Client: The target is a class I SAM-dependent methyltransferase from Flavobacteriaceae.

Target sequence: MTYFEFSAYLRFLLKSTNAHGVHSPFVFNYVTQCLSSKKKHSKDKSINVLLNSIAYFSAKSIWIAEGSKAQKIVKKYDSNLIWNTPPFDILFFEELDKKGFMTLLSEGKIHNDTIIFINSIYTNPQKHELWKELINIPGITVSMDMFHLGALSIRKEQLKQHFTIRI

Starting nanobody, numbered sequentially: QVQLQESGGGLVQAGGSLRLSCAASGSIPSNSQMTWYRQAPGKQREWVATMIDDGRTYYASSVEGRFTLSRDNAKNTVYLQMNSLKPEDTAVYYCNLATSSAQYWGQGTQVTVSS

Predicted starting complex, target first:
């Protein structure tokens, strides 16, 4: 763990403690019914969130980088998923910038119910800056900072809100 | 194996309507999705609309409100109702069935909207 990541973790813990108070039924239900799950499929917290979220959202179409550790684990866990066929219910990125997000929109790769995960959003200052730029995009309504990963939603019915959630 | 056949294309004046059909033959696996794409001359293929086997539907912004998906499970057929057609909707329309193991494509049906 780098100095940046360690210091970011301390700030995250303080903010998540002081920012509790979820006024979104969508986020509240996700936190209480999915993210609070005691079921551990992997030592990797991001992969556990991904697997629990696939079940919670009843996701059918998934994108994860071909040949990645996450893809191998998810394929072993659920053999009925549809892979790499847009539009996606869930996408799991190691890195995503503003241009990449706008491309997802313009190419019809995401829909109103899509959840976009971005792994390791605190690994270094550059990745954290990418996360901060993404959450400010007007079309992104809900963002969830879980330290180990972030989640984005474009749900039009949601107010634009940014949550810091301990997992 | 699954085979897909599109039908219902044709020539229509702007403001008119057409209904496309995508009929699937063979045994359709569970957990599938049926998608309409279109390709105009000189352009890349673009996503139009998707129906998930659980009934969820999603539309490209350019067609939302004008196009509607429906299905007849007894006939293994998905329909695309296209209303308020514009010259910009002129394209070859393709259906795609995606499953966990394979994708299947139809041969396409031409839609031409005259001004």
């Amino acid at each position: 763990m780098t100095y940046f990541e360690f210091s970011a973790y301390l700030r995250f813990l303080l903010k998540s403690t002081n920012a509790h108070g979820v006024h979104s039924p969508f986020v509240f239900n996700y936190v209480t019914q999915c993210l609070s799950s005691k079921k551990k499929h992997s030592k990797d917290k991001s992969i556990n969130v991904l697997l629990n979220s696939i079940a919670y959202f009843s996701a059918k179409s998934i994108w994860i980088a071909e040949g990645s550790k996450a893809q191998k684990i998810v394929k072993k866990y659920d053999s009925n998923l549809i892979w790499n066929t847009p539009p996606f219910d869930i996408l799991f990125f190691e890195e995503l910038d503003k241009k990449g997000f706008m491309t997802l929109l313009s190419e019809g790769k995401i829909h109103n119910d899509t959840i976009i995960f971005i792994n390791s959003i605190y690994t270094n200052p550059q990745k954290h800056e990418l996360w901060k730029e993404l959450i400010n995009i007007p079309g992104i309504t809900v963002s969830m900072d879980m330290f180990h990963l972030g989640a984005l939603s474009i749900r039009k019915e949601q107010l634009k809100q940014h949550f810091t959630i301990r997992i | 194996q699954v085979q897909l056949q599109e039908s219902g294309g044709g020539l229509v004046q702007a403001g008119g309507s057409l209904r496309l059909s995508c009929a699937a033959s063979g045994s359709i696996p569970s957990n599938s999705q049926m998608t309409w794409y279109r390709q105009a001359p000189g352009k890349q293929r673009e996503w139009v609309a998707t129906m998930i086997d659980d009934g969820r539907t999603y539309y490209a912004s350019s067609v939302e409100g004008r196009f509607t998906l429906s299905r007849d499970n007894a006939k293994n057929t998905v329909y695309l109702q296209m209303n308020s057609l514009k010259p910009e909707d002129t394209a070859v329309y393709y259906c795609n069935l995606a499953t966990s193991s394979a994708q299947y494509w139809g041969q396409g049906t031409q839609v031409t909207v005259s001004s």

Consultant: Every structure and binding outcome here is a computational prediction, not a measurement.

Client: What does N31V do in the first round?

Consultant: It is superior to the starting design by the score and becomes the reference. In CDR1, Asn31 lay against target Lys60 and hydrogen-bonded to the backbone of target Asn80. Valine instead nestles against Asn80 and Ile82, while binder Asp54 loses touch with Lys60. A nonpolar neighbor for Ile82 may be worth more than the lost bond.

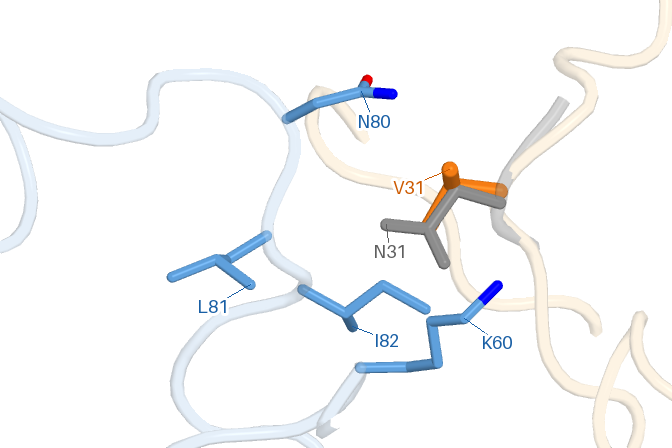
N31V near target Lys60, Asn80, Leu81 and Ile82, with the old side chain gray, the new one orange and target residues blue. Here and below, any dashes link polar atoms that lie close in one sampled model; some don't hold up in repeat predictions, and the text doesn't count them.

Client: And Y58F, in CDR2?

Consultant: By the score it is far inferior to the reference. Tyr58 rests on target His111 and Asp113 and hydrogen-bonds to Asp113. Phenylalanine lacks only the hydroxyl, yet no reliable binding arrangement emerges, suggesting that the bond matters.

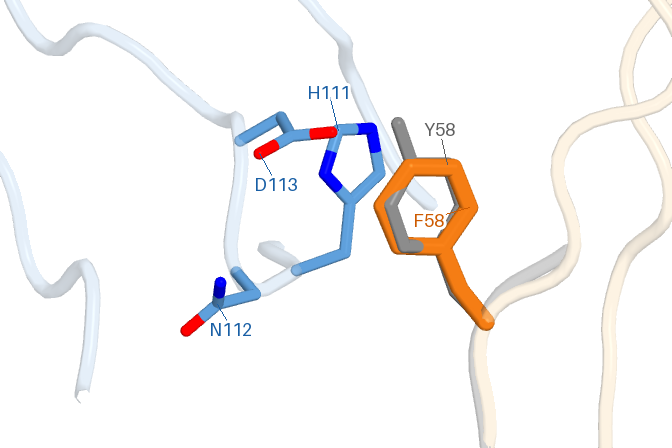
Y58F overlaid on the reference pose, beside target His111, Asn112 and Asp113.

Client: What about D53G?

Consultant: That is far inferior by the score, and the nanobody cannot be placed with confidence. Asp53 in CDR2 forms a salt bridge with target Lys60. Glycine removes the charge and may also loosen the loop.

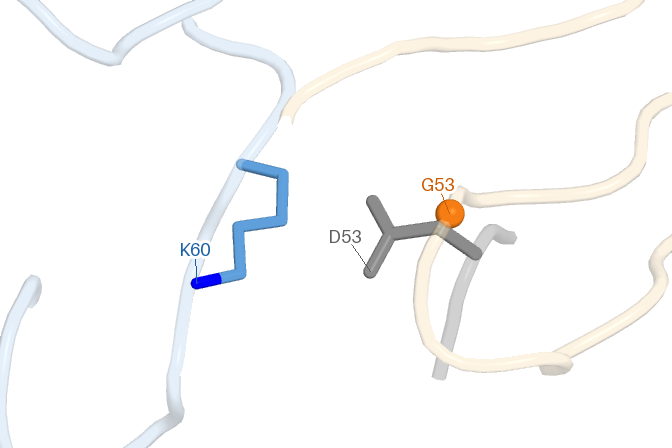
D53G beside target Lys60.

Client: How does Q103T fare?

Consultant: It is superior by the score and joins N31V in the reference. Gln103 in CDR3 leaned on target Thr85 and hydrogen-bonded to it, whereas the shorter threonine only grazes it. The contacts do not explain the gain.

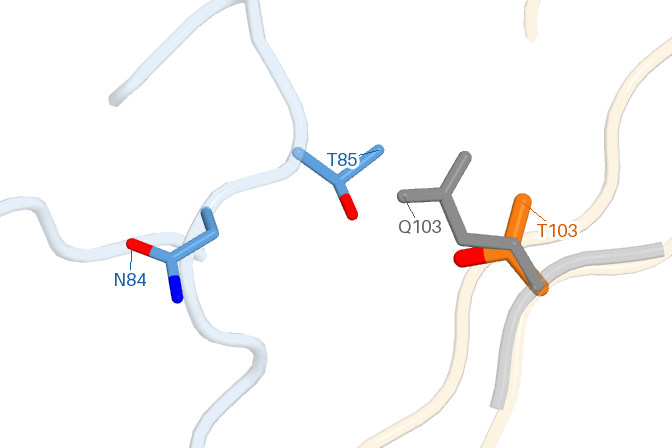
Q103T near target Asn84 and Thr85.

Client: What happens with S32A, in CDR1?

Consultant: The design is inferior by the score. Both serine and alanine just brush target Ile82, but contacts that the reference makes on either side disappear: binder Val31 with target Lys60, and binder Gln33 with Ile82. The loop may shift a little.

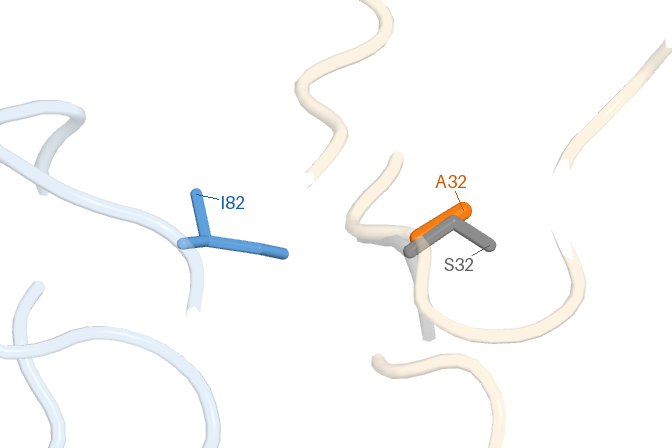
S32A beside target Ile82.

Client: And D53N/Y58W/S100R together?

Consultant: The combination is far inferior by the score, with no dependable pose. It neutralizes the partner of target Lys60, enlarges the ring by target His111 and Asp113, and puts a long, charged side chain where Ser100 in CDR3 meets target Asn80. Losing the salt bridge is a plausible cause, but no single change can be blamed.

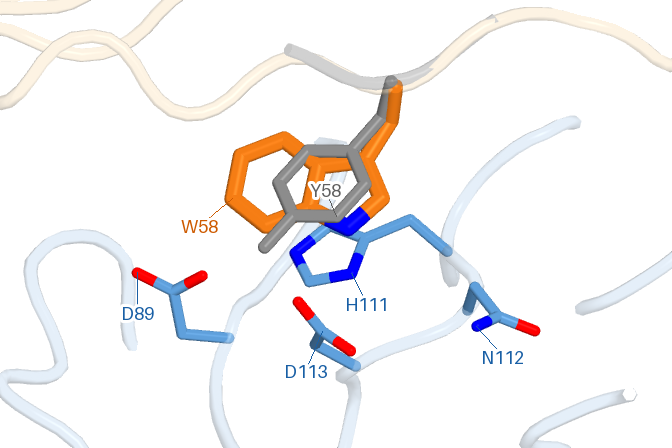
Y58W overlaid on the reference pose, near target Asp89, His111, Asn112 and Asp113.

Client: What does Y58V give?

Consultant: A design far inferior by the score, whose placement is uncertain. Valine has neither tyrosine's broad ring to cover target His111 nor a donor for target Asp113.

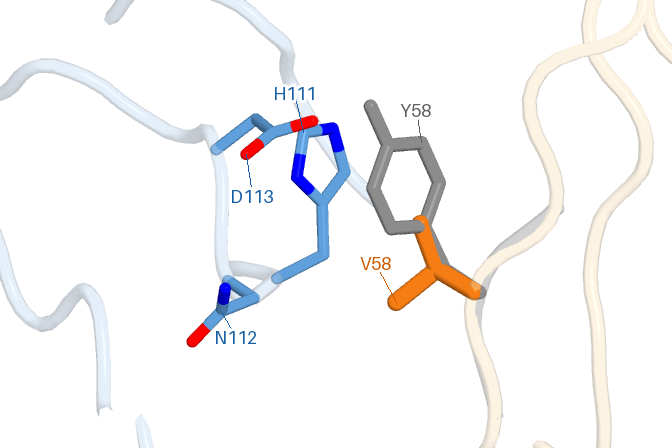
Y58V overlaid on the reference pose, beside target His111, Asn112 and Asp113.

Client: How about T99P, in CDR3?

Consultant: By the score it is far inferior, and no convincing complex is predicted. Thr99 hardly reaches target Ile82, so there is little contact to lose. Proline restricts the backbone and removes its amide hydrogen, which may distort the loop.

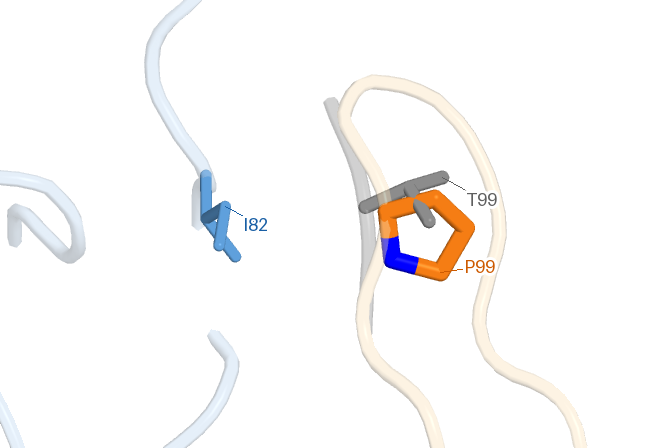
T99P overlaid on the reference pose, near target Ile82.

Client: And S100A?

Consultant: It is level with the reference by the score and is not kept. Alanine sits against target Asn80 just as serine does, so the hydroxyl seems dispensable.

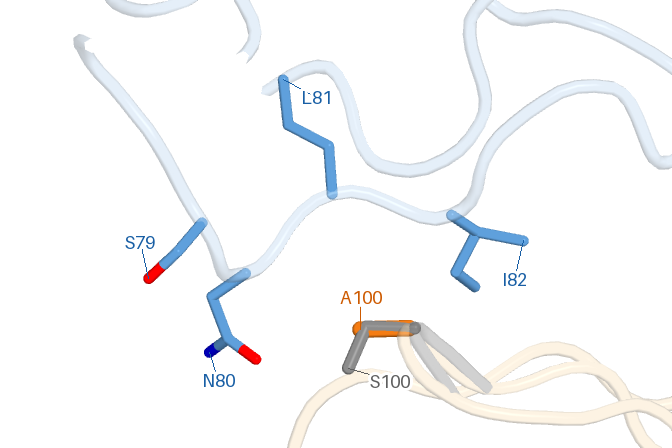
S100A near target Ser79, Asn80, Leu81 and Ile82.

Client: Where does T50N, in CDR2, land?

Consultant: Far inferior by the score. Asparagine touches target Pro87 as threonine did, and binder Trp47 gains a hydrogen bond to the backbone of target Gly108, but binder Gln33 loses its bond to the Pro87 backbone. A more polar amide may suit the proline ring poorly and disturb that neighboring bond.

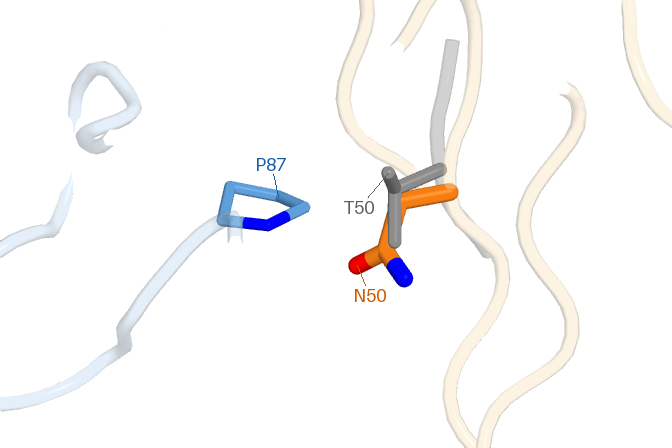
T50N beside target Pro87.

Client: What about Y58K?

Consultant: It is far inferior by the score, despite new contacts. Lysine forms a salt bridge with target Asp89 and both touches and hydrogen-bonds to His111, but gives up tyrosine's hold on Asp113. Binder Trp47 and Arg56 pick up target His111 and Ser58, respectively. Meanwhile, binder Val31 leaves target Lys60 and Ile82, and binder Gln33 loses its bond to the target's Thr85 backbone. The new salt bridge apparently cannot offset those losses.

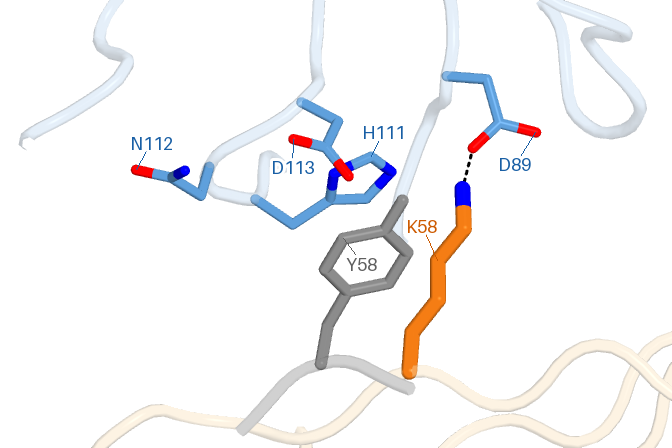
Y58K near target Asp89, His111, Asn112 and Asp113.

Client: And the round with S30R/T50V/R56E?

Consultant: That design is far inferior by the score and has no trustworthy pose. Ser30 in CDR1 had no stable contact, Thr50 lay on target Pro87, and Arg56 in CDR2 bonded to the backbone of target Ser58 and paired with target Asp89. Glutamate would be expected to repel Asp89, though the round does not separate the changes.

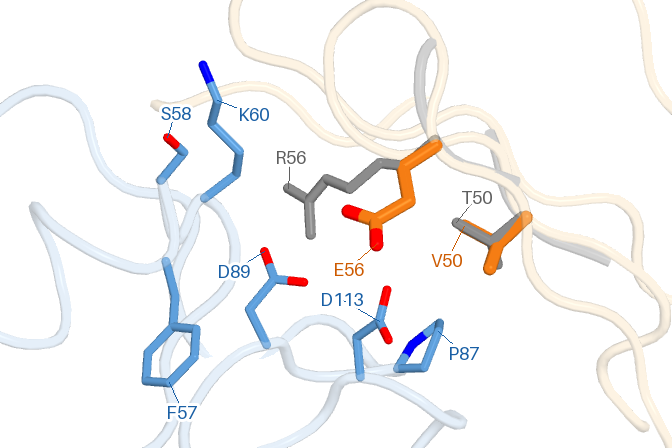
R56E and T50V overlaid on the reference pose, near target Phe57, Ser58, Lys60, Pro87, Asp89 and Asp113.

Client: How does S32W/Y58W/S100T do?

Consultant: It is superior by the score, and all three changes enter the reference. Trp58 keeps tyrosine's contacts with target His111 and Asp113 and now hydrogen-bonds to both. Thr100 reaches target Leu81 as well as Asn80, while Trp32, like serine, only skims target Ile82.

Binder Arg56 gains a bond to the backbone of target Phe57 and settles against target Ser58. Binder Val31 and Ile52 lose contact with target Lys60, as does Gln33 with Ile82. No change can take sole credit, but Y58W also appeared in D53N/Y58W/S100R, so its value must be judged in context.

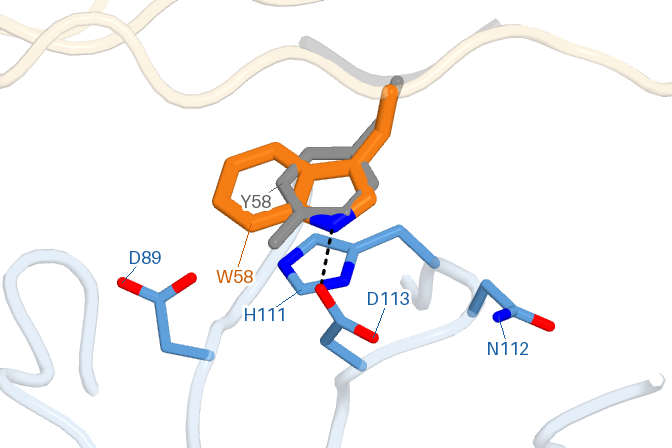
Y58W near target Asp89, His111, Asn112 and Asp113.

Client: What does V31I do?

Consultant: By the score it is about even with the reference, so valine stays. Val31 now rests on target Ile82, and isoleucine adds target Asn80 without an evident benefit.

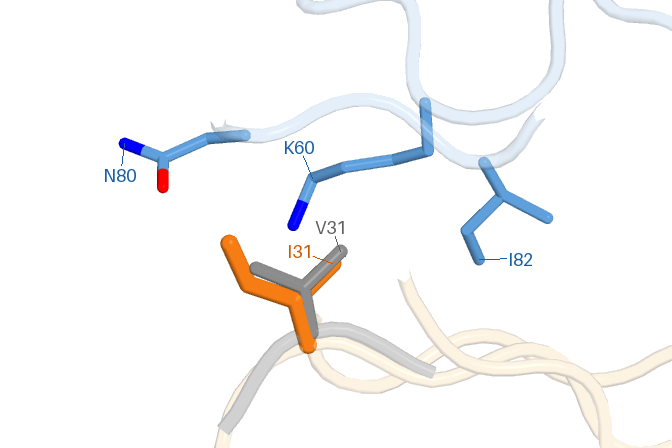
V31I near target Lys60, Asn80 and Ile82.

Client: And Q33E/W58Y/T99V?

Consultant: It is far inferior by the score, with no credible docking. Gln33 in CDR1 hydrogen-bonds to the backbone of target Thr85, Pro86 and Pro87, and glutamate cannot donate to backbone carbonyls as an amide can. That is the likeliest problem, since tyrosine served at binder position 58 earlier and Thr99 scarcely meets target Ile82, but the changes are not isolated.

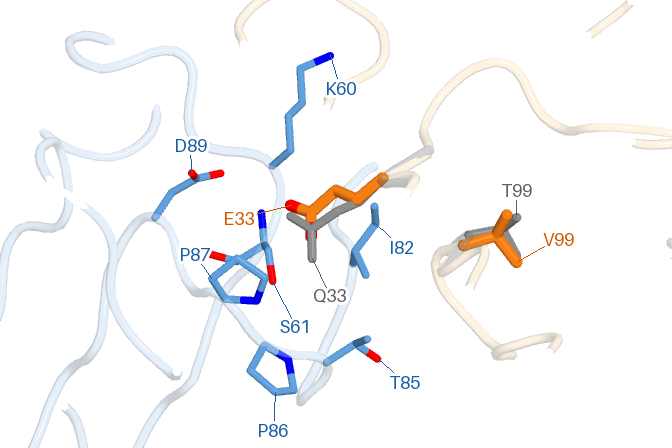
Q33E and T99V overlaid on the reference pose, near target Lys60, Ser61, Ile82, Thr85, Pro86, Pro87 and Asp89.

Client: Which design is best overall?

Consultant: The one carrying N31V/S32W/Y58W/S100T/Q103T. It is far superior to the start by the score, and its interface is predicted with confidence.

Final sequence: QVQLQESGGGLVQAGGSLRLSCAASGSIPSVWQMTWYRQAPGKQREWVATMIDDGRTWYASSVEGRFTLSRDNAKNTVYLQMNSLKPEDTAVYYCNLATTSATYWGQGTQVTVSS

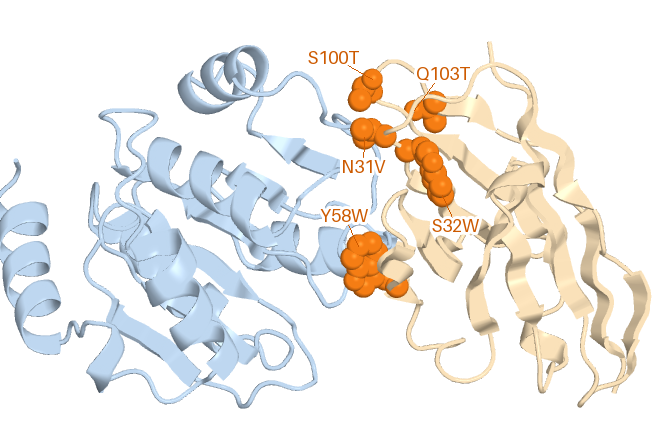
The final complex, with the target pale blue, the binder pale orange and side chains that differ from the start as orange spheres.

Client: So what does this target want from a binder?

Consultant: The predictions favor a binder that spans its surface loops. In CDR2, that means an aromatic ring with a hydrogen-bond donor at 58, tryptophan or tyrosine, facing target His111 and Asp113. It also means an acid at 53 for target Lys60, threonine at 50 on target Pro87, and probably arginine at 56 for the backbone of target Phe57 and Ser58.

In CDR1, they favor valine or isoleucine at 31 against target Ile82, and probably glutamine at 33 for the target backbone from Thr85 to Pro87. In CDR3, small residues fit at 100 by target Asn80 and at 98 by target Thr85, and threonine is preferred to glutamine at 103. The framework contributes too: Trp47 covers target Pro87, Gly108 and His111, Tyr37 bonds to the target's Pro86 backbone, and Glu64 pairs with target Lys156.

The predictions disfavor phenylalanine, valine or lysine at binder position 58, glycine at 53, asparagine at 50, proline at 99 and, less sharply, alanine at 32. Glutamate at 33 or 56 is suspect, though each appears only alongside other changes.